An arginine, its charged tip reaching out from among nonpolar neighbours, is the most distinctive residue of this helical site on a DUF4267 domain-containing protein from Actinomycetes. The binder is a 76-residue minibinder. All structures and binding effects described here are computed, not measured.

Target: MITPQQARTALAVVRLTNGTLALLAPTVLLRRLGFDRTAGRAGVYPFRMFGVRTVLLGADLLLLTGDQRRRTGRVAVIIHAADTVSAAAAGINGDLPRRAAIMTTALSACNTALAVRALAE

Starting binder: DDEEDDEDDFQLSFFGGIAEKAAKLYKELKELVEEAKEEVEEDGSEEAKEALEKLQDLEIAVAVFIFLLHFFFFSD

In silico complex, binder last:
Amino acid sequence: MITPQQARTALAVVRLTNGTLALLAPTVLLRRLGFDRTAGRAGVYPFRMFGVRTVLLGADLLLLTGDQRRRTGRVAVIIHAADTVSAAAAGINGDLPRRAAIMTTALSACNTALAVRALAE
Amino acid sequence: DDEEDDEDDFQLSFFGGIAEKAAKLYKELKELVEEAKEEVEEDGSEEAKEALEKLQDLEIAVAVFIFLLHFFFFSD
């Protein structure tokens, strides 16, 4: 079983990697979601906005201490739980292919679990 | 279309190189973690335990990074 500190580190790395990829290589993430090159270009600008925010949030998990760390940890639970619901809804509504929806729901649920574990720190 | 294919090839080559370097680092890091575990068993000091904890944090960080790169670039 991983420690709360290890869970925080893992979530921070997830955020930093996904955020950097969304910022610098958004088309990679869009194709992983099942969009072809033409349809996916509408998502490039939103993914870059997501990218910068997610990088900063990942940095917070590593750089903040004390009360600010606990606060950002509680917010992380909310963010990743909302991500999980949004991914599941996207699959149910047909906004994502079924495989992509299962994949993103599972990953978001893992991120939520990491955020909850990190709160025990 | 050809410009997008060239961009895809560059991204695959660039992140593939990073993934290879990260995998090498991970192997070296696993060895260091095992050495640190032995030091904690022999010494048991708080300094040895702290060093092990920091190495294990780094091991997890590198493992997660490698997994994500393989997930996004090298799996279907």

The arginine is the target's Arg32, which meets the binder's Phe71 and Phe72. The binder's second helix lies along the target from Gln6 to Leu29, while its first helix offers acidic side chains to the target's Arg31 and Arg37. Each round is compared with the parent sequence, the best design so far.

## Round 1: positions 61, 71 and 72

With glutamine in place of the binder's Ala61, tryptophan in place of Phe71 and serine in place of Phe72, predicted affinity falls sharply. In the parent, Ala61 only grazes the target, Phe71 rests against the target's Arg32, Met103 and Leu107, and Phe72 sits among Asn18, Leu21, Leu29 and Arg32. The variant cannot be placed reliably. Serine probably leaves nonpolar surface uncovered, although any of the substitutions could contribute.

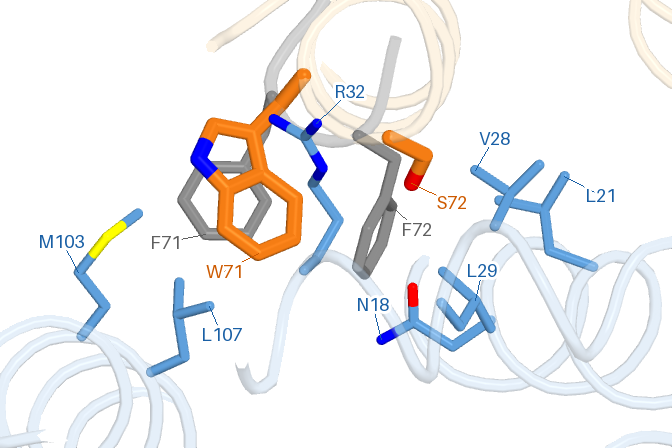
Serine in place of Phe72 and tryptophan in place of Phe71 near Leu29, Arg32 and Met103, with old side chains gray, new ones orange and target residues blue. These views use one predicted model apiece and draw its polar contacts as dashes; a bond that most other predictions lack is treated as absent in the text.

## Round 2: positions 1, 68 and 73

Serine in place of Asp1, lysine in place of Leu68 and histidine in place of Phe73 are together predicted to be very harmful. Asp1 is peripheral, but Leu68 covers the target's Val14 and Thr17, and Phe73 covers Leu21 and Val28. No dependable pose emerges, plausibly because charged or polar groups suit these patches poorly.

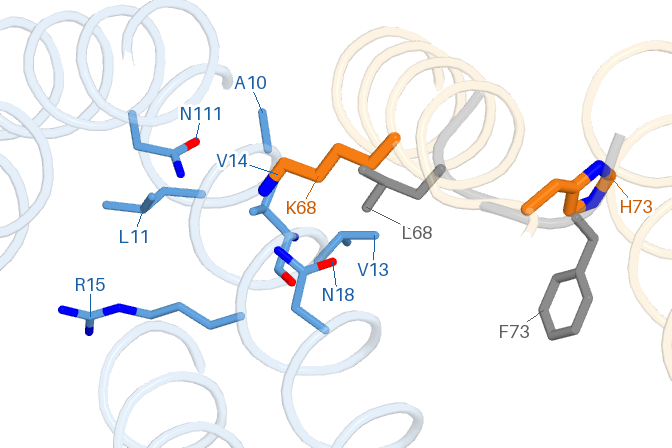
Lysine in place of Leu68 and histidine in place of Phe73, overlaid on the earlier pose, with target residues including Val13, Val14 and Asn18.

## Round 3: positions 4, 57 and 72

Predicted affinity is lower with glutamine in place of Glu4, glutamate in place of Asp57 and leucine in place of Phe72. Glutamine cannot keep Glu4's salt bridge to the target's Arg37, glutamate lengthens a side chain near Thr9, and leucine is smaller than the ring it replaces. The pose is uncertain, and no single substitution can be blamed.

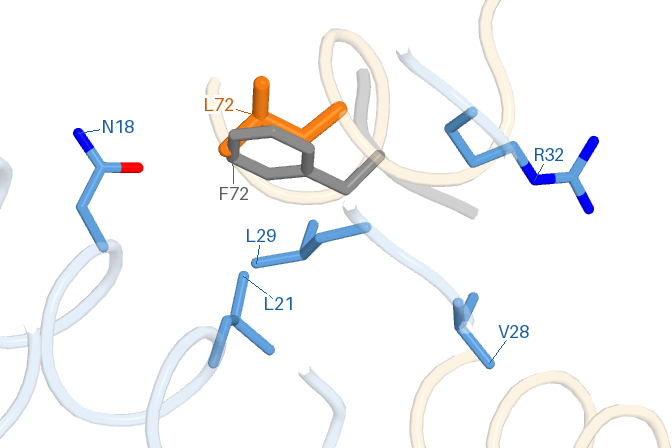
Leucine in place of Phe72, beside the target's Asn18, Leu21, Leu29 and Arg32.

## Round 4: position 68

Phenylalanine in place of Leu68 is expected to reduce affinity. The new contacts are unresolved, but both residues are nonpolar, which suggests that a rigid ring fits the target's Val14 and Thr17 less well than leucine does.

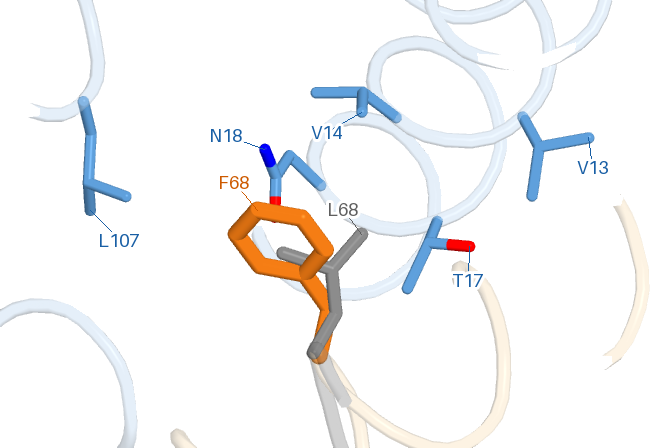
Phenylalanine in place of Leu68, near the target's Val14, Thr17 and Leu107.

## Round 5: position 4

Tyrosine in place of Glu4 is predicted to be harmless, with no clear gain. The salt bridge to the target's Arg37 disappears, while the tyrosine lies against Thr27, Arg31 and Arg37 and hydrogen-bonds to Arg31. The new contacts may offset the loss, or the salt bridge may matter little. The parent is kept.

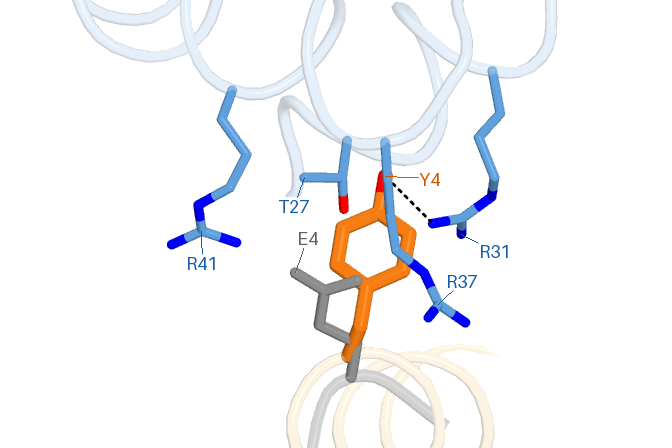
Tyrosine in place of Glu4, with the target's Thr27, Arg31 and Arg37.

## Round 6: position 64

Predicted affinity falls with tyrosine in place of Val64. Valine nestles against the target's Ala10 and Val13, whereas the variant finds no settled position. The helices probably approach too closely here to admit a large ring.

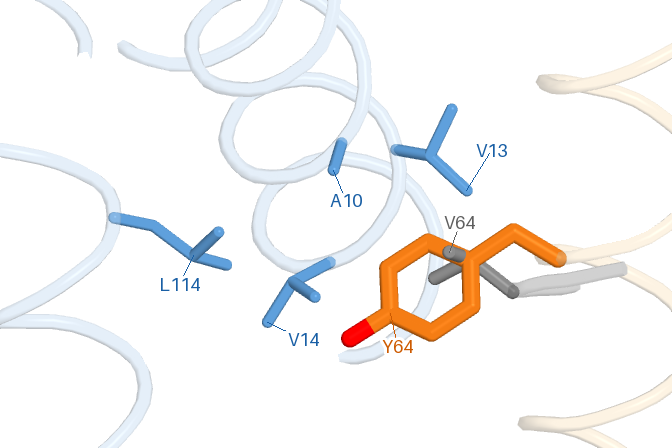
Tyrosine in place of Val64, near the target's Ala10, Val13 and Val14.

## Round 7: positions 4, 68 and 71

Tyrosine in place of Glu4, methionine in place of Leu68 and glutamine in place of Phe71 leave predicted affinity about level. Tyr4 now meets the target's Arg41, and flexible Met68 keeps Val14 and Thr17 while reaching Asn18. Gln71 merely brushes Met103, and the binder's Phe72 loses Asn18 and Arg32. Meanwhile, the first helix gains contacts with the target's Leu24, Thr27 and Val28, which may compensate. The parent stays.

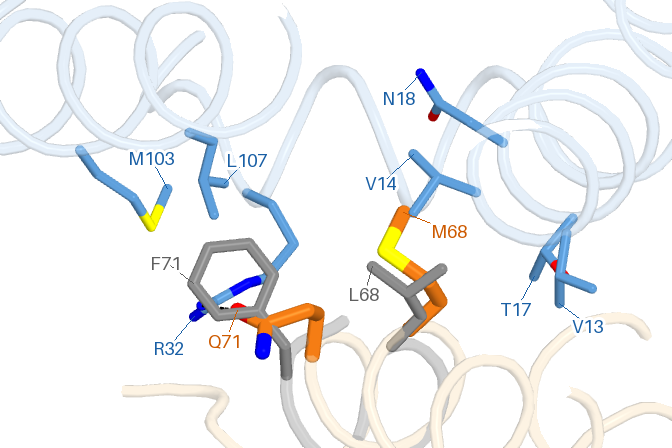
Methionine in place of Leu68 and glutamine in place of Phe71, with the target's Val14, Thr17, Asn18 and Met103.

## Round 8: positions 64 and 68

Combining tyrosine in place of Val64 with isoleucine in place of Leu68 is expected to reduce affinity greatly. The original residues cover the target's Ala10, Val13, Val14 and Thr17, and the variant's placement is unreliable. Since the loss exceeds that with Tyr64 alone, isoleucine appears to add to it, perhaps because it branches close to the backbone.

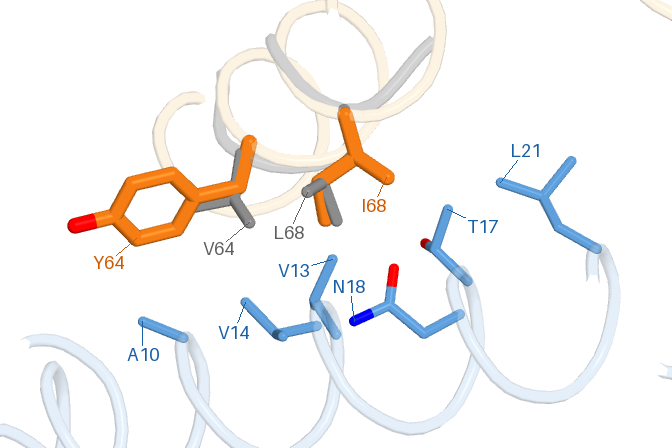
Isoleucine in place of Leu68 and tyrosine in place of Val64, facing the target's Ala10, Val13, Val14 and Thr17.

## Round 9: positions 7, 72 and 73

Predicted affinity is much lower with lysine in place of Glu7, glutamine in place of Phe72 and tyrosine in place of Phe73. Glu7 hardly reaches the target's Thr27, but the phenylalanines cover Leu21, Val28 and Leu29. Without a trustworthy pose the cause is open: polar groups may disturb that patch, and lysine may be repelled by nearby target arginines.

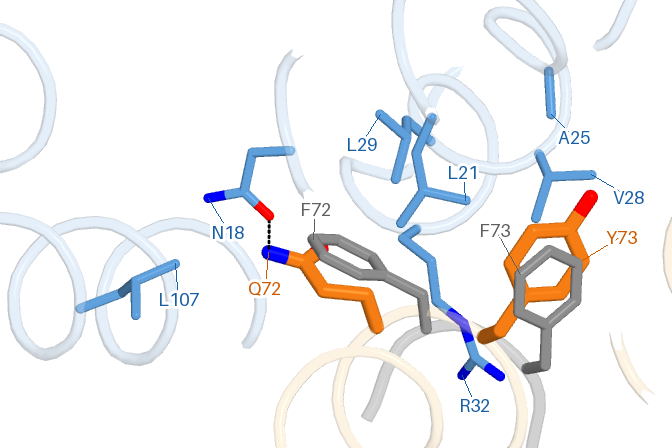
Glutamine in place of Phe72 and tyrosine in place of Phe73, near the target's Leu21, Val28, Leu29 and Arg32.

## Round 10: position 7

Tyrosine in place of Glu7 makes little difference to predicted affinity. A faint contact with the target's Thr27 gives way to no lasting contact, so little seems at stake in this pose. Elsewhere, the binder's Asp57 gains a hydrogen bond to the target's Thr9. The substitution is not retained.

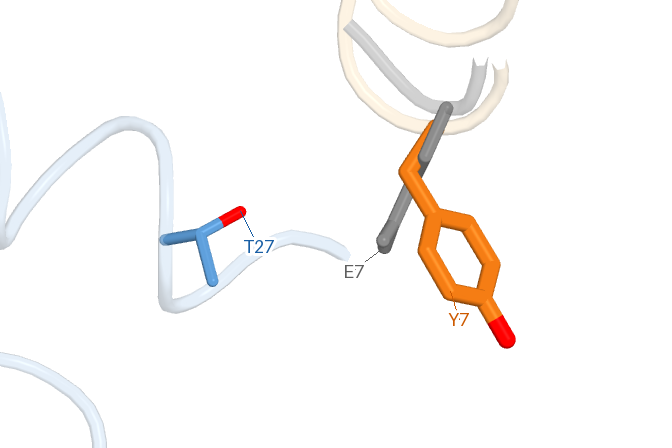
Tyrosine in place of Glu7, with the target's Thr27.

## Round 11: positions 57 and 65

Glutamate in place of Asp57 and aspartate in place of Phe65 are predicted to be severely harmful as a pair. The parent's Asp57 skims the target's Gln5, Gln6 and Thr9, and Phe65 lies over Thr17. The variant's pose is unresolved, but trading that ring for a charge without an obvious partner is a likely contributor.

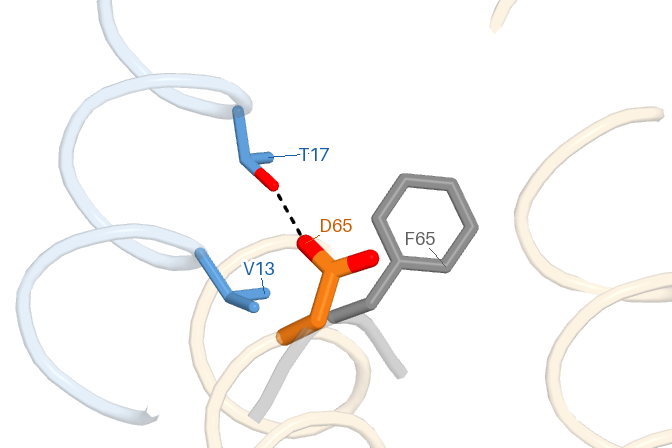
Aspartate in place of Phe65, beside the target's Val13 and Thr17.

## Round 12: position 57

With lysine in place of Asp57, predicted affinity falls. The parent's light contacts here do not explain this, and the variant has no dependable pose. A long, positive side chain may suit the surface around the target's Thr9 less well than a short polar one.

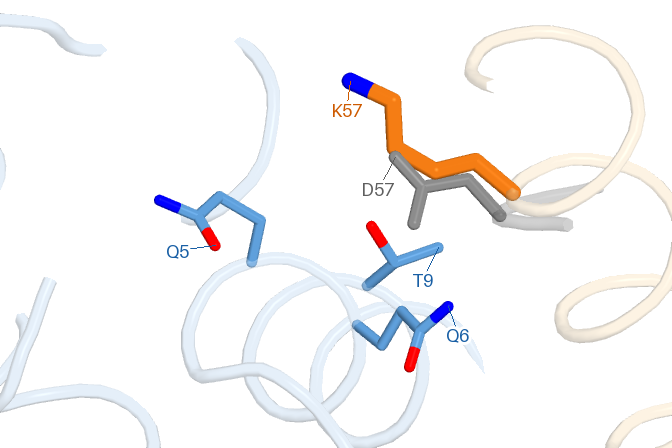
Lysine in place of Asp57, near the target's Gln5, Gln6 and Thr9.

## Round 13: position 65

Arginine in place of Phe65 makes predicted affinity fall steeply. The ring that covers the target's Thr17 is gone, and no convincing pose remains. Together with the aspartate variant, this suggests that the position needs nonpolar bulk and accepts neither charge.

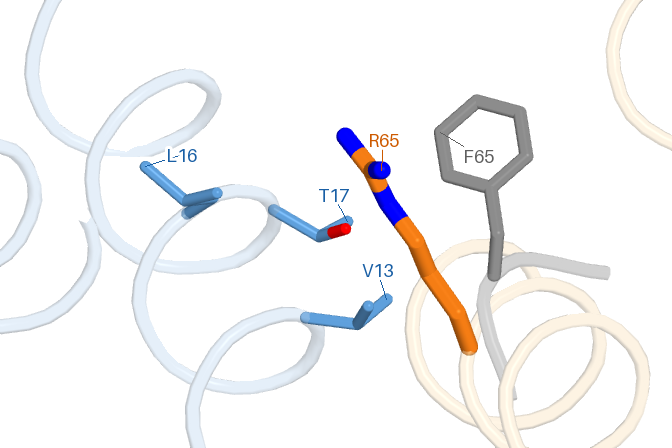
Arginine in place of Phe65, overlaid on the earlier pose, with the target's Val13, Leu16 and Thr17.

## Round 14: position 60

Valine in place of Ile60 is expected to enhance affinity greatly. Isoleucine contacts the target's Gln6, while valine, one carbon smaller, contacts both Gln6 and Ala10. The trimmed side chain may let the helix seat more closely, though so modest a contact change hardly explains the size of the gain. This variant becomes the parent sequence.

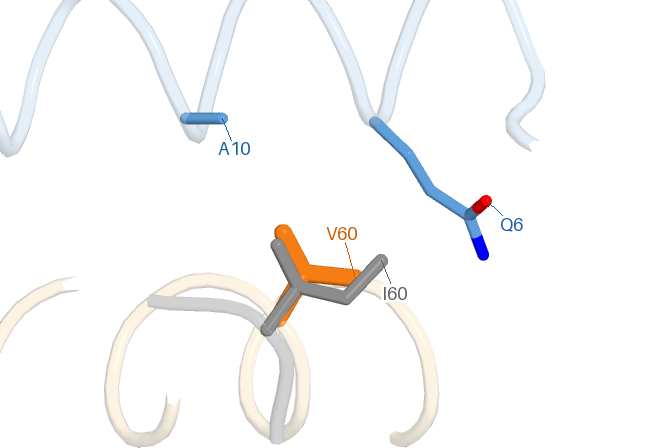
Valine in place of Ile60, against the target's Gln6 and Ala10.

## Round 15: positions 57 and 64

Predicted affinity rises with asparagine in place of Asp57 and threonine in place of Val64. Asn57 keeps the hydrogen bond that this parent's Asp57 makes to the target's Thr9, but no longer contacts Gln5. Thr64, shaped much like valine, still meets Ala10 and Val13. These similar contacts do not explain the gain or show which substitution supplies it. Both are carried forward.

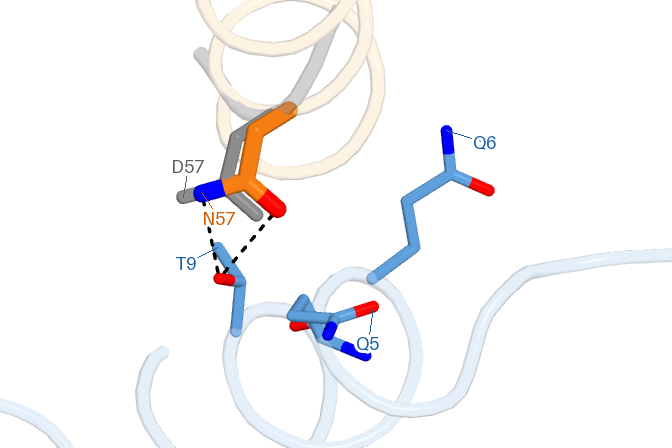
Asparagine in place of Asp57, with the target's Gln5, Gln6 and Thr9.

## Round 16: positions 11, 72 and 75

Aspartate in place of Gln11, leucine in place of Phe72 and isoleucine in place of Ser75 are together predicted to be helpful. Asp11 turns a hydrogen bond with the target's Arg31 into a salt bridge and also meets Val28. Leu72 gives up Asn18 and Leu21, keeps Leu29, and makes a backbone hydrogen bond to Arg32 as the binder's Phe71 loses its own. Ser75's bond to Arg32 gives way to a backbone hydrogen bond between Ile75 and the target's Arg99.

Elsewhere, the binder's Glu7 forms a salt bridge with Arg31, Leu68 takes over the target's Leu107 from Phe67, and Val60 loses Ala10. Better charge pairing may drive the gain, but the credit cannot be divided. Leu72 also appears in the weaker variant of round 3, so its own effect is unclear. All three are kept.

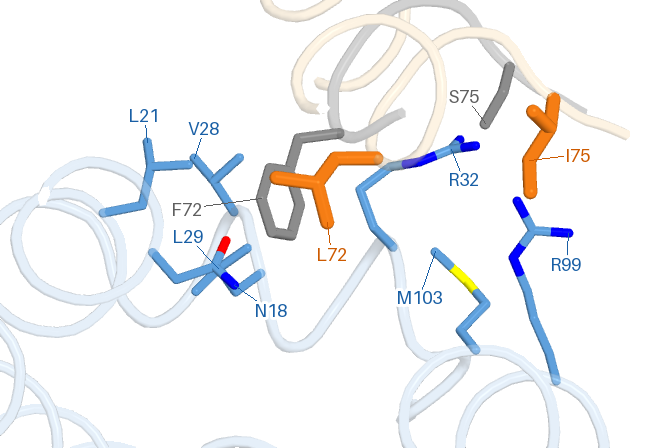
Leucine in place of Phe72 and isoleucine in place of Ser75, with the target's Leu29, Arg32 and Arg99.

## The best design and what the target favors

The round 16 design is the best overall, with a confidently modelled interface and much higher predicted affinity than the start. It carries Asp11, Asn57, Val60, Thr64, Leu72 and Ile75.

Final binder: DDEEDDEDDFDLSFFGGIAEKAAKLYKELKELVEEAKEEVEEDGSEEAKEALEKLQNLEVAVATFIFLLHFLFFID

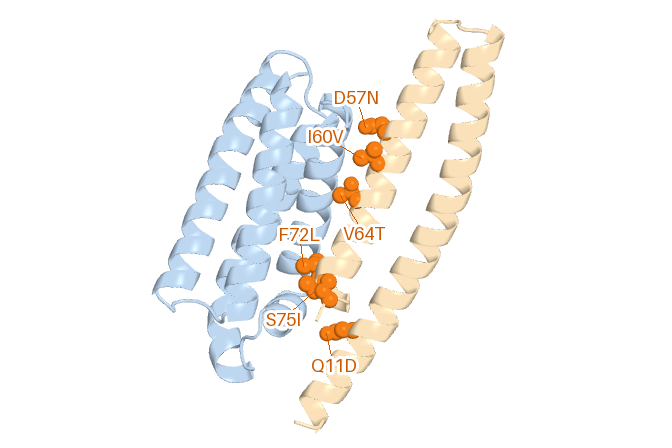
The whole final complex, with the target pale blue, the binder pale orange and side chains that differ from the start as orange spheres.

The predictions favor compact side chains where the binder's second helix passes the target's Gln6 to Val13: short and polar at 57, valine at 60, and valine-sized at 64. Further along they favor nonpolar cover, with phenylalanine at 65 over Thr17, leucine or possibly methionine at 68 over Val14, and leucine or phenylalanine at 72 against Leu29. The binder's Phe15 and Phe73 cover the target's Leu21 and Val28, while Phe71, apparently more replaceable, covers Met103 and Leu107.

Around this core, the best model pairs acidic binder residues at 7 and 11 with the target's Arg31 and makes backbone hydrogen bonds to Arg32 and Arg99. The predictions argue against lysine at 57, a large ring at 64, charge at 65, and phenylalanine or isoleucine at 68. Less certainly, since they appear only in combinations, lysine at 68 and polar side chains at 72 and 73 are also disfavored.